# Shaping a minibinder against ribonuclease VapC

The target, ribonuclease VapC from Actinomycetota: MRVLVDTSVWSLALRRKHDVESQAVKLLTEYIESGEQVFVIGIILQEILSGVTSIKLFNQLIDHLAAFPIIDLYENDFIEAARLRNTCKKQGIQIGTIDALIAAVCIKHDLPLLSLDEAFKAIANFLPLQLISADS

The starting design, an 86-residue minibinder: MSKREAAIALATLAFFLYIRLKRYVKRNGSNKRVRQVMRRLEDIGDDLQDFLESGGDDPDEEEVEDLEEDIEDVEEEVEEILKEDQ

In the starting model, the binder's first helix lay across a largely hydrophobic surface that included the target's Trp10, Ile32, Ile48, Leu61, Leu65 and Phe68. Acidic residues on the second helix reached target Arg16, while those on the third met the stretch from target Thr53 to Gln60.

Every structure and effect on binding described here came from computation, with no experiment behind it. In each round, a script made substitutions in the best binder so far, called the parent.

## Round 1: A9G and F15Y

Scored against the target, A9G with F15Y gave a predicted gain in affinity. Both sit on the binder's first helix. Tyr15 kept the old ring's contacts with target Ala13, Leu28 and Ile32 and added a hydrogen bond to Thr29. Gly9 traded packing on target Gly51 and Val52 for a backbone hydrogen bond with Ile48, perhaps because losing a methyl group allowed a closer approach. Either could have helped, and both were carried forward.

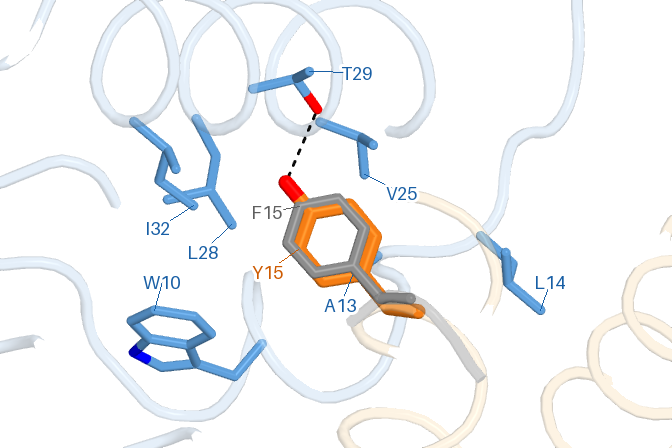
F15Y among target Ala13, Leu28, Thr29 and Ile32, with the old side chain gray, the new one orange and target residues blue. Only one of the repeated predictions is pictured each time, with dashes for its possible hydrogen bonds; the text counts only contacts that most of the models share.

## Round 2: L13R, F16Y and E75K

For this binder, L13R, F16Y and E75K were predicted to hinder binding severely. The variant could not be placed reliably on the target. In the parent, Leu13 and Phe16 covered hydrophobic surface around target Leu61, and Glu75 on the third helix paired with target Lys56. Polar groups on that surface and a reversed charge beside the lysine could all have contributed.

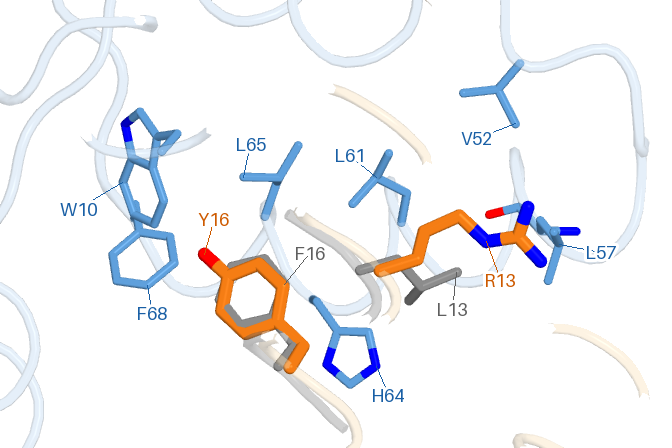
F16Y and L13R, laid onto the parent's pose, near target Trp10, Leu57, Leu61 and Phe68.

## Round 3: E5T and F16N

The E5T and F16N variant performed far worse than the parent in the prediction. Binder position 5 only grazed the target either way. Phe16, however, had contacted target Trp10, Leu61, His64, Leu65 and Phe68, whereas Asn16 reached only His64. Its new hydrogen bond there was probably poor compensation for uncovering so much hydrophobic surface.

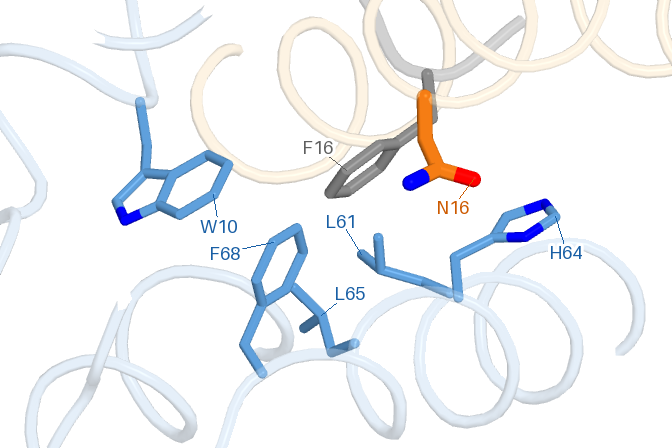
F16N beside target Trp10, Leu61, His64, Leu65 and Phe68.

## Round 4: F16L, I19L and E75L

With F16L, I19L and E75L, the design behaved as an improved binder in the model. Leu16 retained target His64, Leu65 and Phe68, suggesting that a nonpolar side chain could serve there without a ring. Leu19 reached target Ile32, where Ile19 had made no lasting contact. Leu75 gave up a salt bridge and a hydrogen bond but lay against target Lys56 and Gln60. All three entered the parent, their individual contributions unresolved.

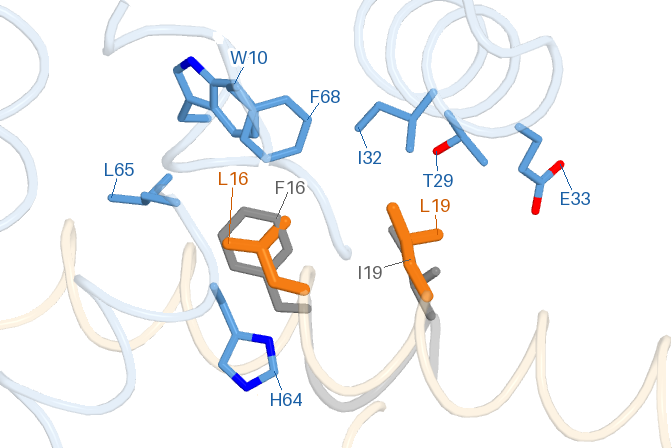
F16L and I19L with target Ile32, His64, Leu65 and Phe68.

## Round 5: R4I, L52G and E79R

The computed interface for R4I, L52G and E79R was likely worse than the parent's. Binder positions 4 and 52 both lost touch with target Ser11, and Arg79 merely brushed target Gln60, to which Glu79 had hydrogen-bonded. Glycine may also have loosened the second helix, where Glu42 lost its salt bridge to target Arg16.

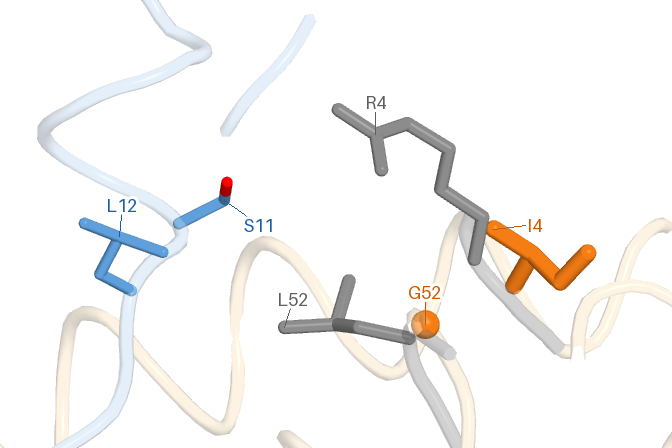
L52G and R4I near target Ser11 and Leu12.

## Round 6: I8F and Y15E

Combining I8F with Y15E brought a predicted loss in affinity. Phe8 kept the isoleucine's contacts and added target Trp10 and Glu47. Glu15, though, only skimmed target Ala13 and Thr29, giving up the tyrosine's broad packing and its hydrogen bonds. A charged group in place of that well-seated ring seems the likelier cause.

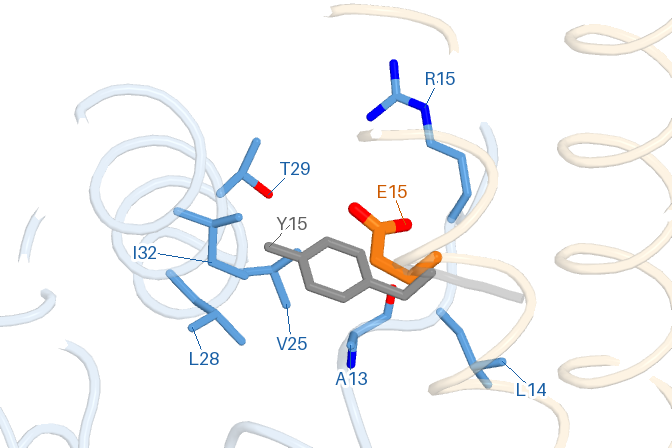
Y15E among target Ala13, Leu14, Leu28, Thr29 and Ile32.

## Round 7: T12W and L75Y

T12W and L75Y together were expected to weaken binding greatly. Binder Thr12 had nestled among target Trp10, Ile48 and Leu61, hydrogen-bonding to the Trp10 backbone. Trp12 lost that bond and extended to target Leu65 and Phe68, while Tyr75 exchanged target Lys56 for a hydrogen bond to His64. Binder residues 8, 13 and 15 each shed a contact, suggesting that the bulky tryptophan disturbed the helix's fit.

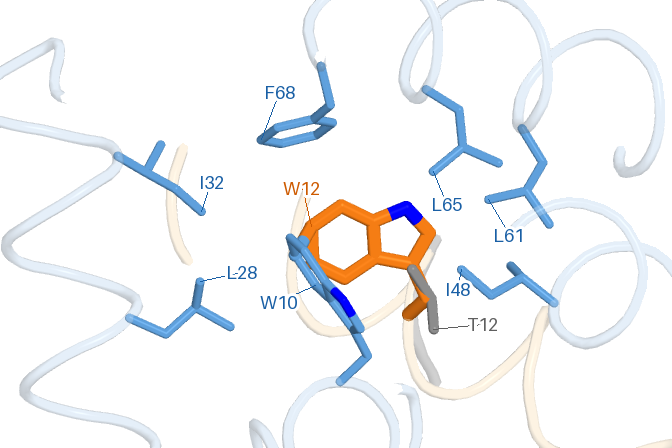
T12W amid target Trp10, Ile48, Leu61, Leu65 and Phe68.

## Round 8: A14H and L41A

Against the target, the A14H and L41A variant was predicted to fare worse than the parent. Both binder positions had lightly touched target Leu14. His14 now leaned on it and Ala41 withdrew, while binder Tyr15 lost target Leu14 and Leu16 lost target Leu65. These shifts offer no clear explanation, though trimming Leu41 might have weakened the binder's own packing.

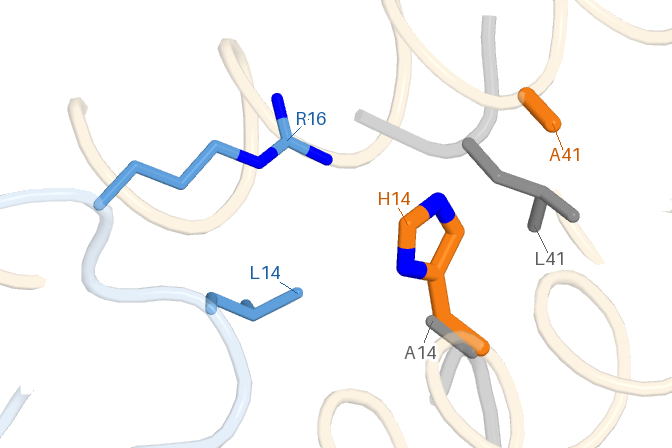
A14H and L41A near target Leu14 and Arg16.

## Round 9: A14V, E68D and L75F

The variant carrying A14V, E68D and L75F was modelled as roughly equivalent to the parent, which stayed in place. Val14 remained at the fringe of target Leu14, and Phe75 kept target Gln60 but not Lys56. On the third helix, the shorter Asp68 lost the glutamate's hydrogen bonds to target Thr53 and Ser54, so those bonds appeared dispensable here.

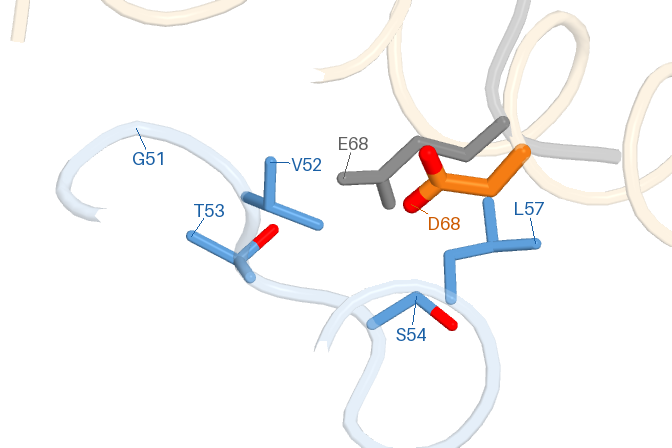
E68D beside target Thr53, Ser54 and Leu57.

## Round 10: L13F and L41F

With L13F and L41F, the predicted interface was likely on a level with the parent's. Phe13 covered target Leu57, Gln60 and Leu61, as the leucine had, and added His64. Phe41 still only grazed target Leu14. The larger rings fitted without evident benefit, and neither was kept.

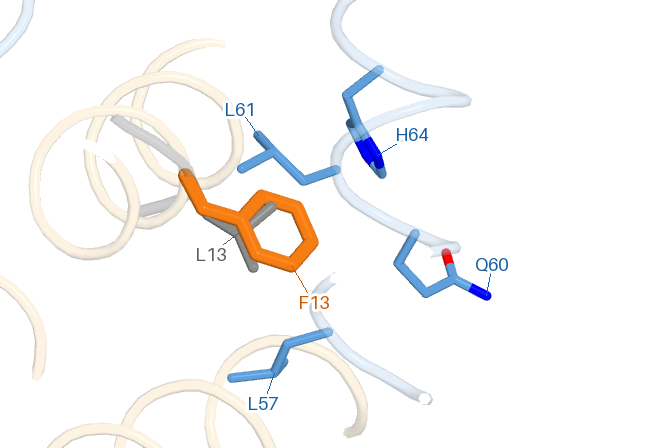
L13F against target Leu57, Gln60, Leu61 and His64.

## Round 11: E42Q and E53S

Scoring E42Q with E53S showed essentially no change in predicted affinity. Two salt bridges from the second helix disappeared: Gln42 simply rested on target Arg16, and Ser53 no longer reached target Arg15. Such pairs may be worth little when water competes for both charges. The parent was retained.

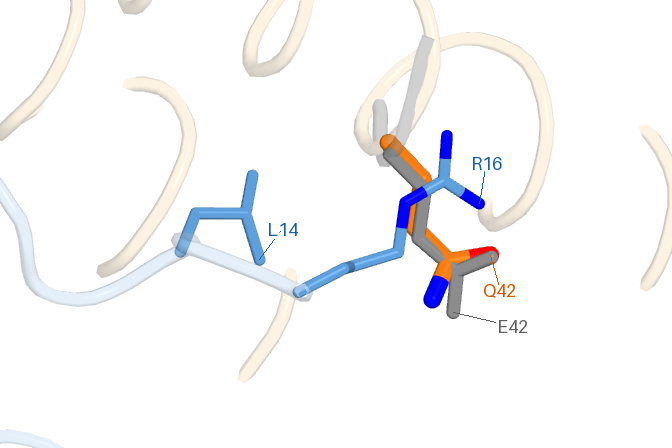
E42Q near target Leu14 and Arg16.

## Round 12: L19E and E68D

For this binder, L19E with E68D was predicted to hinder binding. Glu19 abandoned the leucine's contact with target Ile32 and put a negative charge close to target Glu33. Asp68 again lost its hydrogen bonds and now touched only target Leu57. Since E68D had been tolerated in round 9, lost packing and repulsion at position 19 are the more plausible explanation.

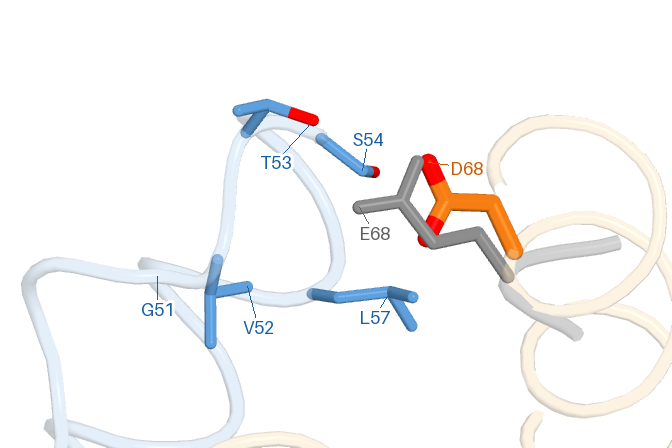
E68D near target Thr53, Ser54 and Leu57.

## Round 13: E5A, I8R and L13Y

The E5A, I8R and L13Y variant fell far below the parent in the prediction. Ala5 stayed peripheral, and Tyr13 reached the same target residues as Phe13 had in round 10. Arg8 kept target Ser11 but lost the isoleucine's contacts with Thr7 and Ile48. A charge at that partly hydrophobic spot was probably costly, although the tyrosine's hydroxyl may have contributed too.

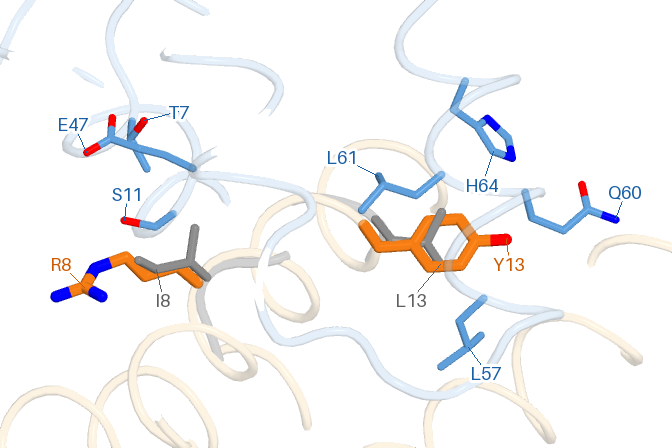
L13Y and I8R with target Thr7, Ser11, Leu57, Leu61 and His64.

## Round 14: A6Q, L10F and L75I

A6Q, L10F and L75I yielded a weaker binder in the model. Gln6 settled onto target Gly51, and Phe10 added target Leu57 to its contact with Val52. Meanwhile, Ile75 lost target Lys56, and binder Glu68 lost its hydrogen bonds to target Thr53. Similar losses were tolerated in round 9, so the contacts leave this result unexplained.

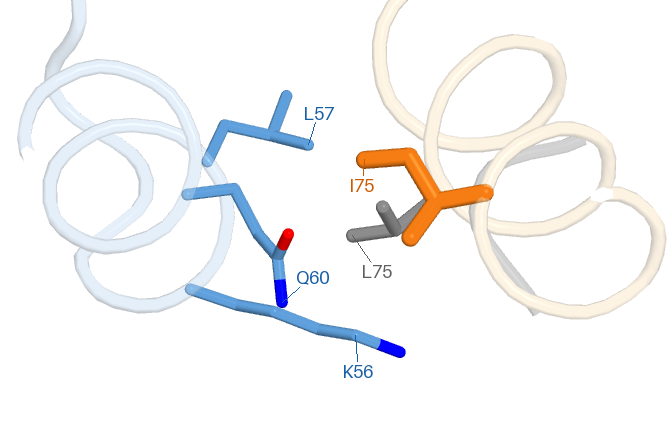
L75I beside target Lys56, Leu57 and Gln60.

## Round 15: M1Y, L13A and L17I

The computed interface for M1Y, L13A and L17I was likely about as good as the parent's. Tyr1 only brushed the target loop around Gly51, Ala13 retained just target Leu61, and Ile17 lost target His64. With round 10, this suggested that binder position 13 accepts nonpolar side chains of quite different sizes. Nothing was carried forward.

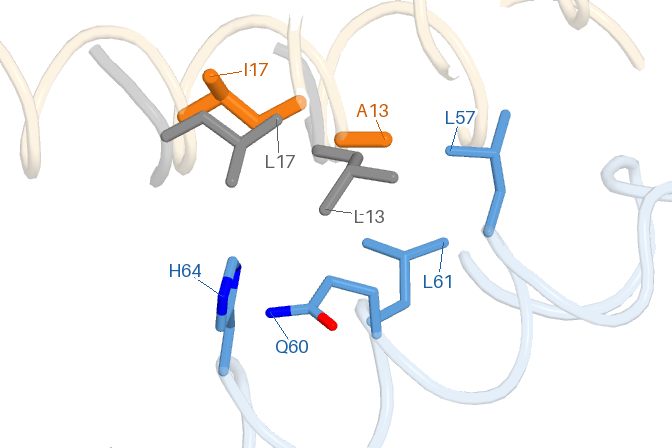
L13A and L17I near target Leu57, Gln60, Leu61 and His64.

## Round 16: G9W, Y15Q and Q49Y

Together, G9W, Y15Q and Q49Y produced a large predicted loss in affinity. No dependable bound structure emerged. In the parent, Gly9 lay backbone to backbone with target Ile48, probably leaving no room for tryptophan. The variant also removed the Tyr15 ring and replaced Gln49, which had hydrogen-bonded to the target's Ser11 backbone, so the cause cannot be isolated.

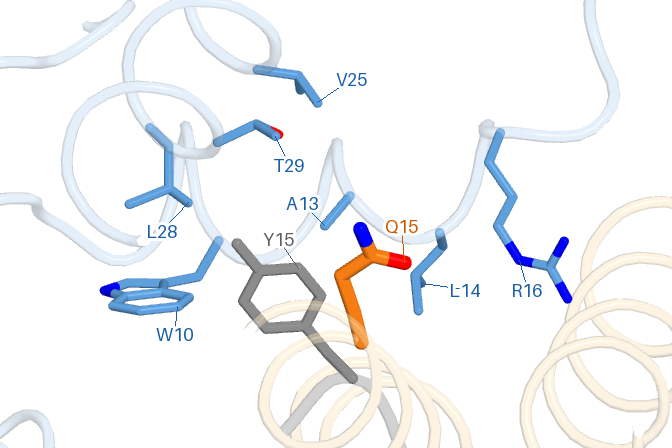
Y15Q with target Trp10, Ala13, Leu14, Leu28 and Thr29.

## Round 17: M1S, T12V and E68Q

M1S, T12V and E68Q were predicted to be about neutral for binding, leaving the parent unchanged. Ser1 lost target Gly51, and Gln68 still touched target Ser54 and Leu57 but made no hydrogen bonds. Val12, close to threonine in shape, kept target Trp10, Ile48 and Leu61 without the bond to the Trp10 backbone. Alongside round 7, this suggested that size matters more there than the hydroxyl.

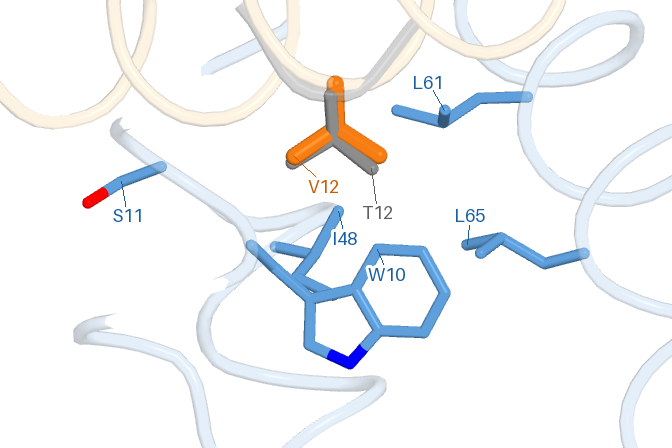
T12V among target Trp10, Ile48 and Leu61.

## Round 18: K22R and L52H

Against the target, the K22R and L52H variant was predicted to outperform the parent. On the first helix, Arg22 preserved the lysine's salt bridge with target Glu33, perhaps with better geometry from its broader charged group. His52, on the second helix, left target Ser11 and just grazed Leu12, while binder Leu13 gained target His64. The contacts do not clearly account for the gain. Both substitutions were kept.

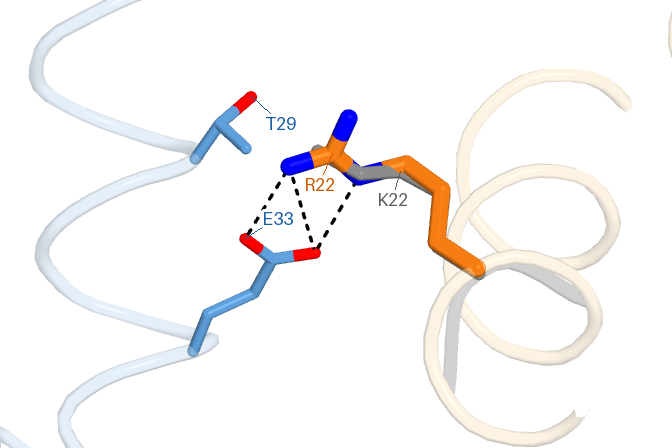
K22R near target Thr29 and Glu33.

## What the predictions favor

The round 18 design was the best overall, carrying A9G, F15Y, F16L, I19L, K22R, L52H and E75L. It was predicted to bind far better than the starting design, with a confidently modelled interface.

Its sequence: MSKREAAIGLATLAYLLYLRLRRYVKRNGSNKRVRQVMRRLEDIGDDLQDFHESGGDDPDEEEVEDLEEDIEDVLEEVEEILKEDQ

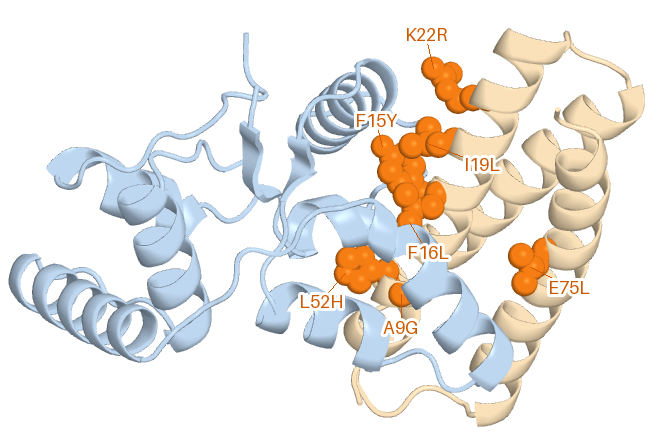
The final complex, with the target pale blue, the binder pale orange and side chains that differ from the start as orange spheres.

The binder's first helix carried most of the interface. There, the predictions favor isoleucine at position 8 and glycine at 9, both against target Ile48, and a compact threonine or valine at 12 beside target Trp10. Position 15 suits tyrosine, whose ring covers target Leu28 and Ile32 while it hydrogen-bonds to Thr29. Positions 13, 16 and 19 suit nonpolar side chains such as leucine, facing target Leu61, Phe68 and Ile32 respectively. Arginine at 22 complements target Glu33.

The other helices looked more forgiving. Leucine served at binder position 75 against target Lys56 and Gln60, and the polar bonds from positions 42, 53 and 68 could be lost with little predicted cost.

Since substitutions always came in groups, the warnings are inferences too. The predictions argue against tryptophan at binder positions 9 and 12, charge at 8, 13 and 15, polar groups at 16, and an acid at 19. Overall, they favor a close-fitting, mostly nonpolar helix face, with its charges at the rim.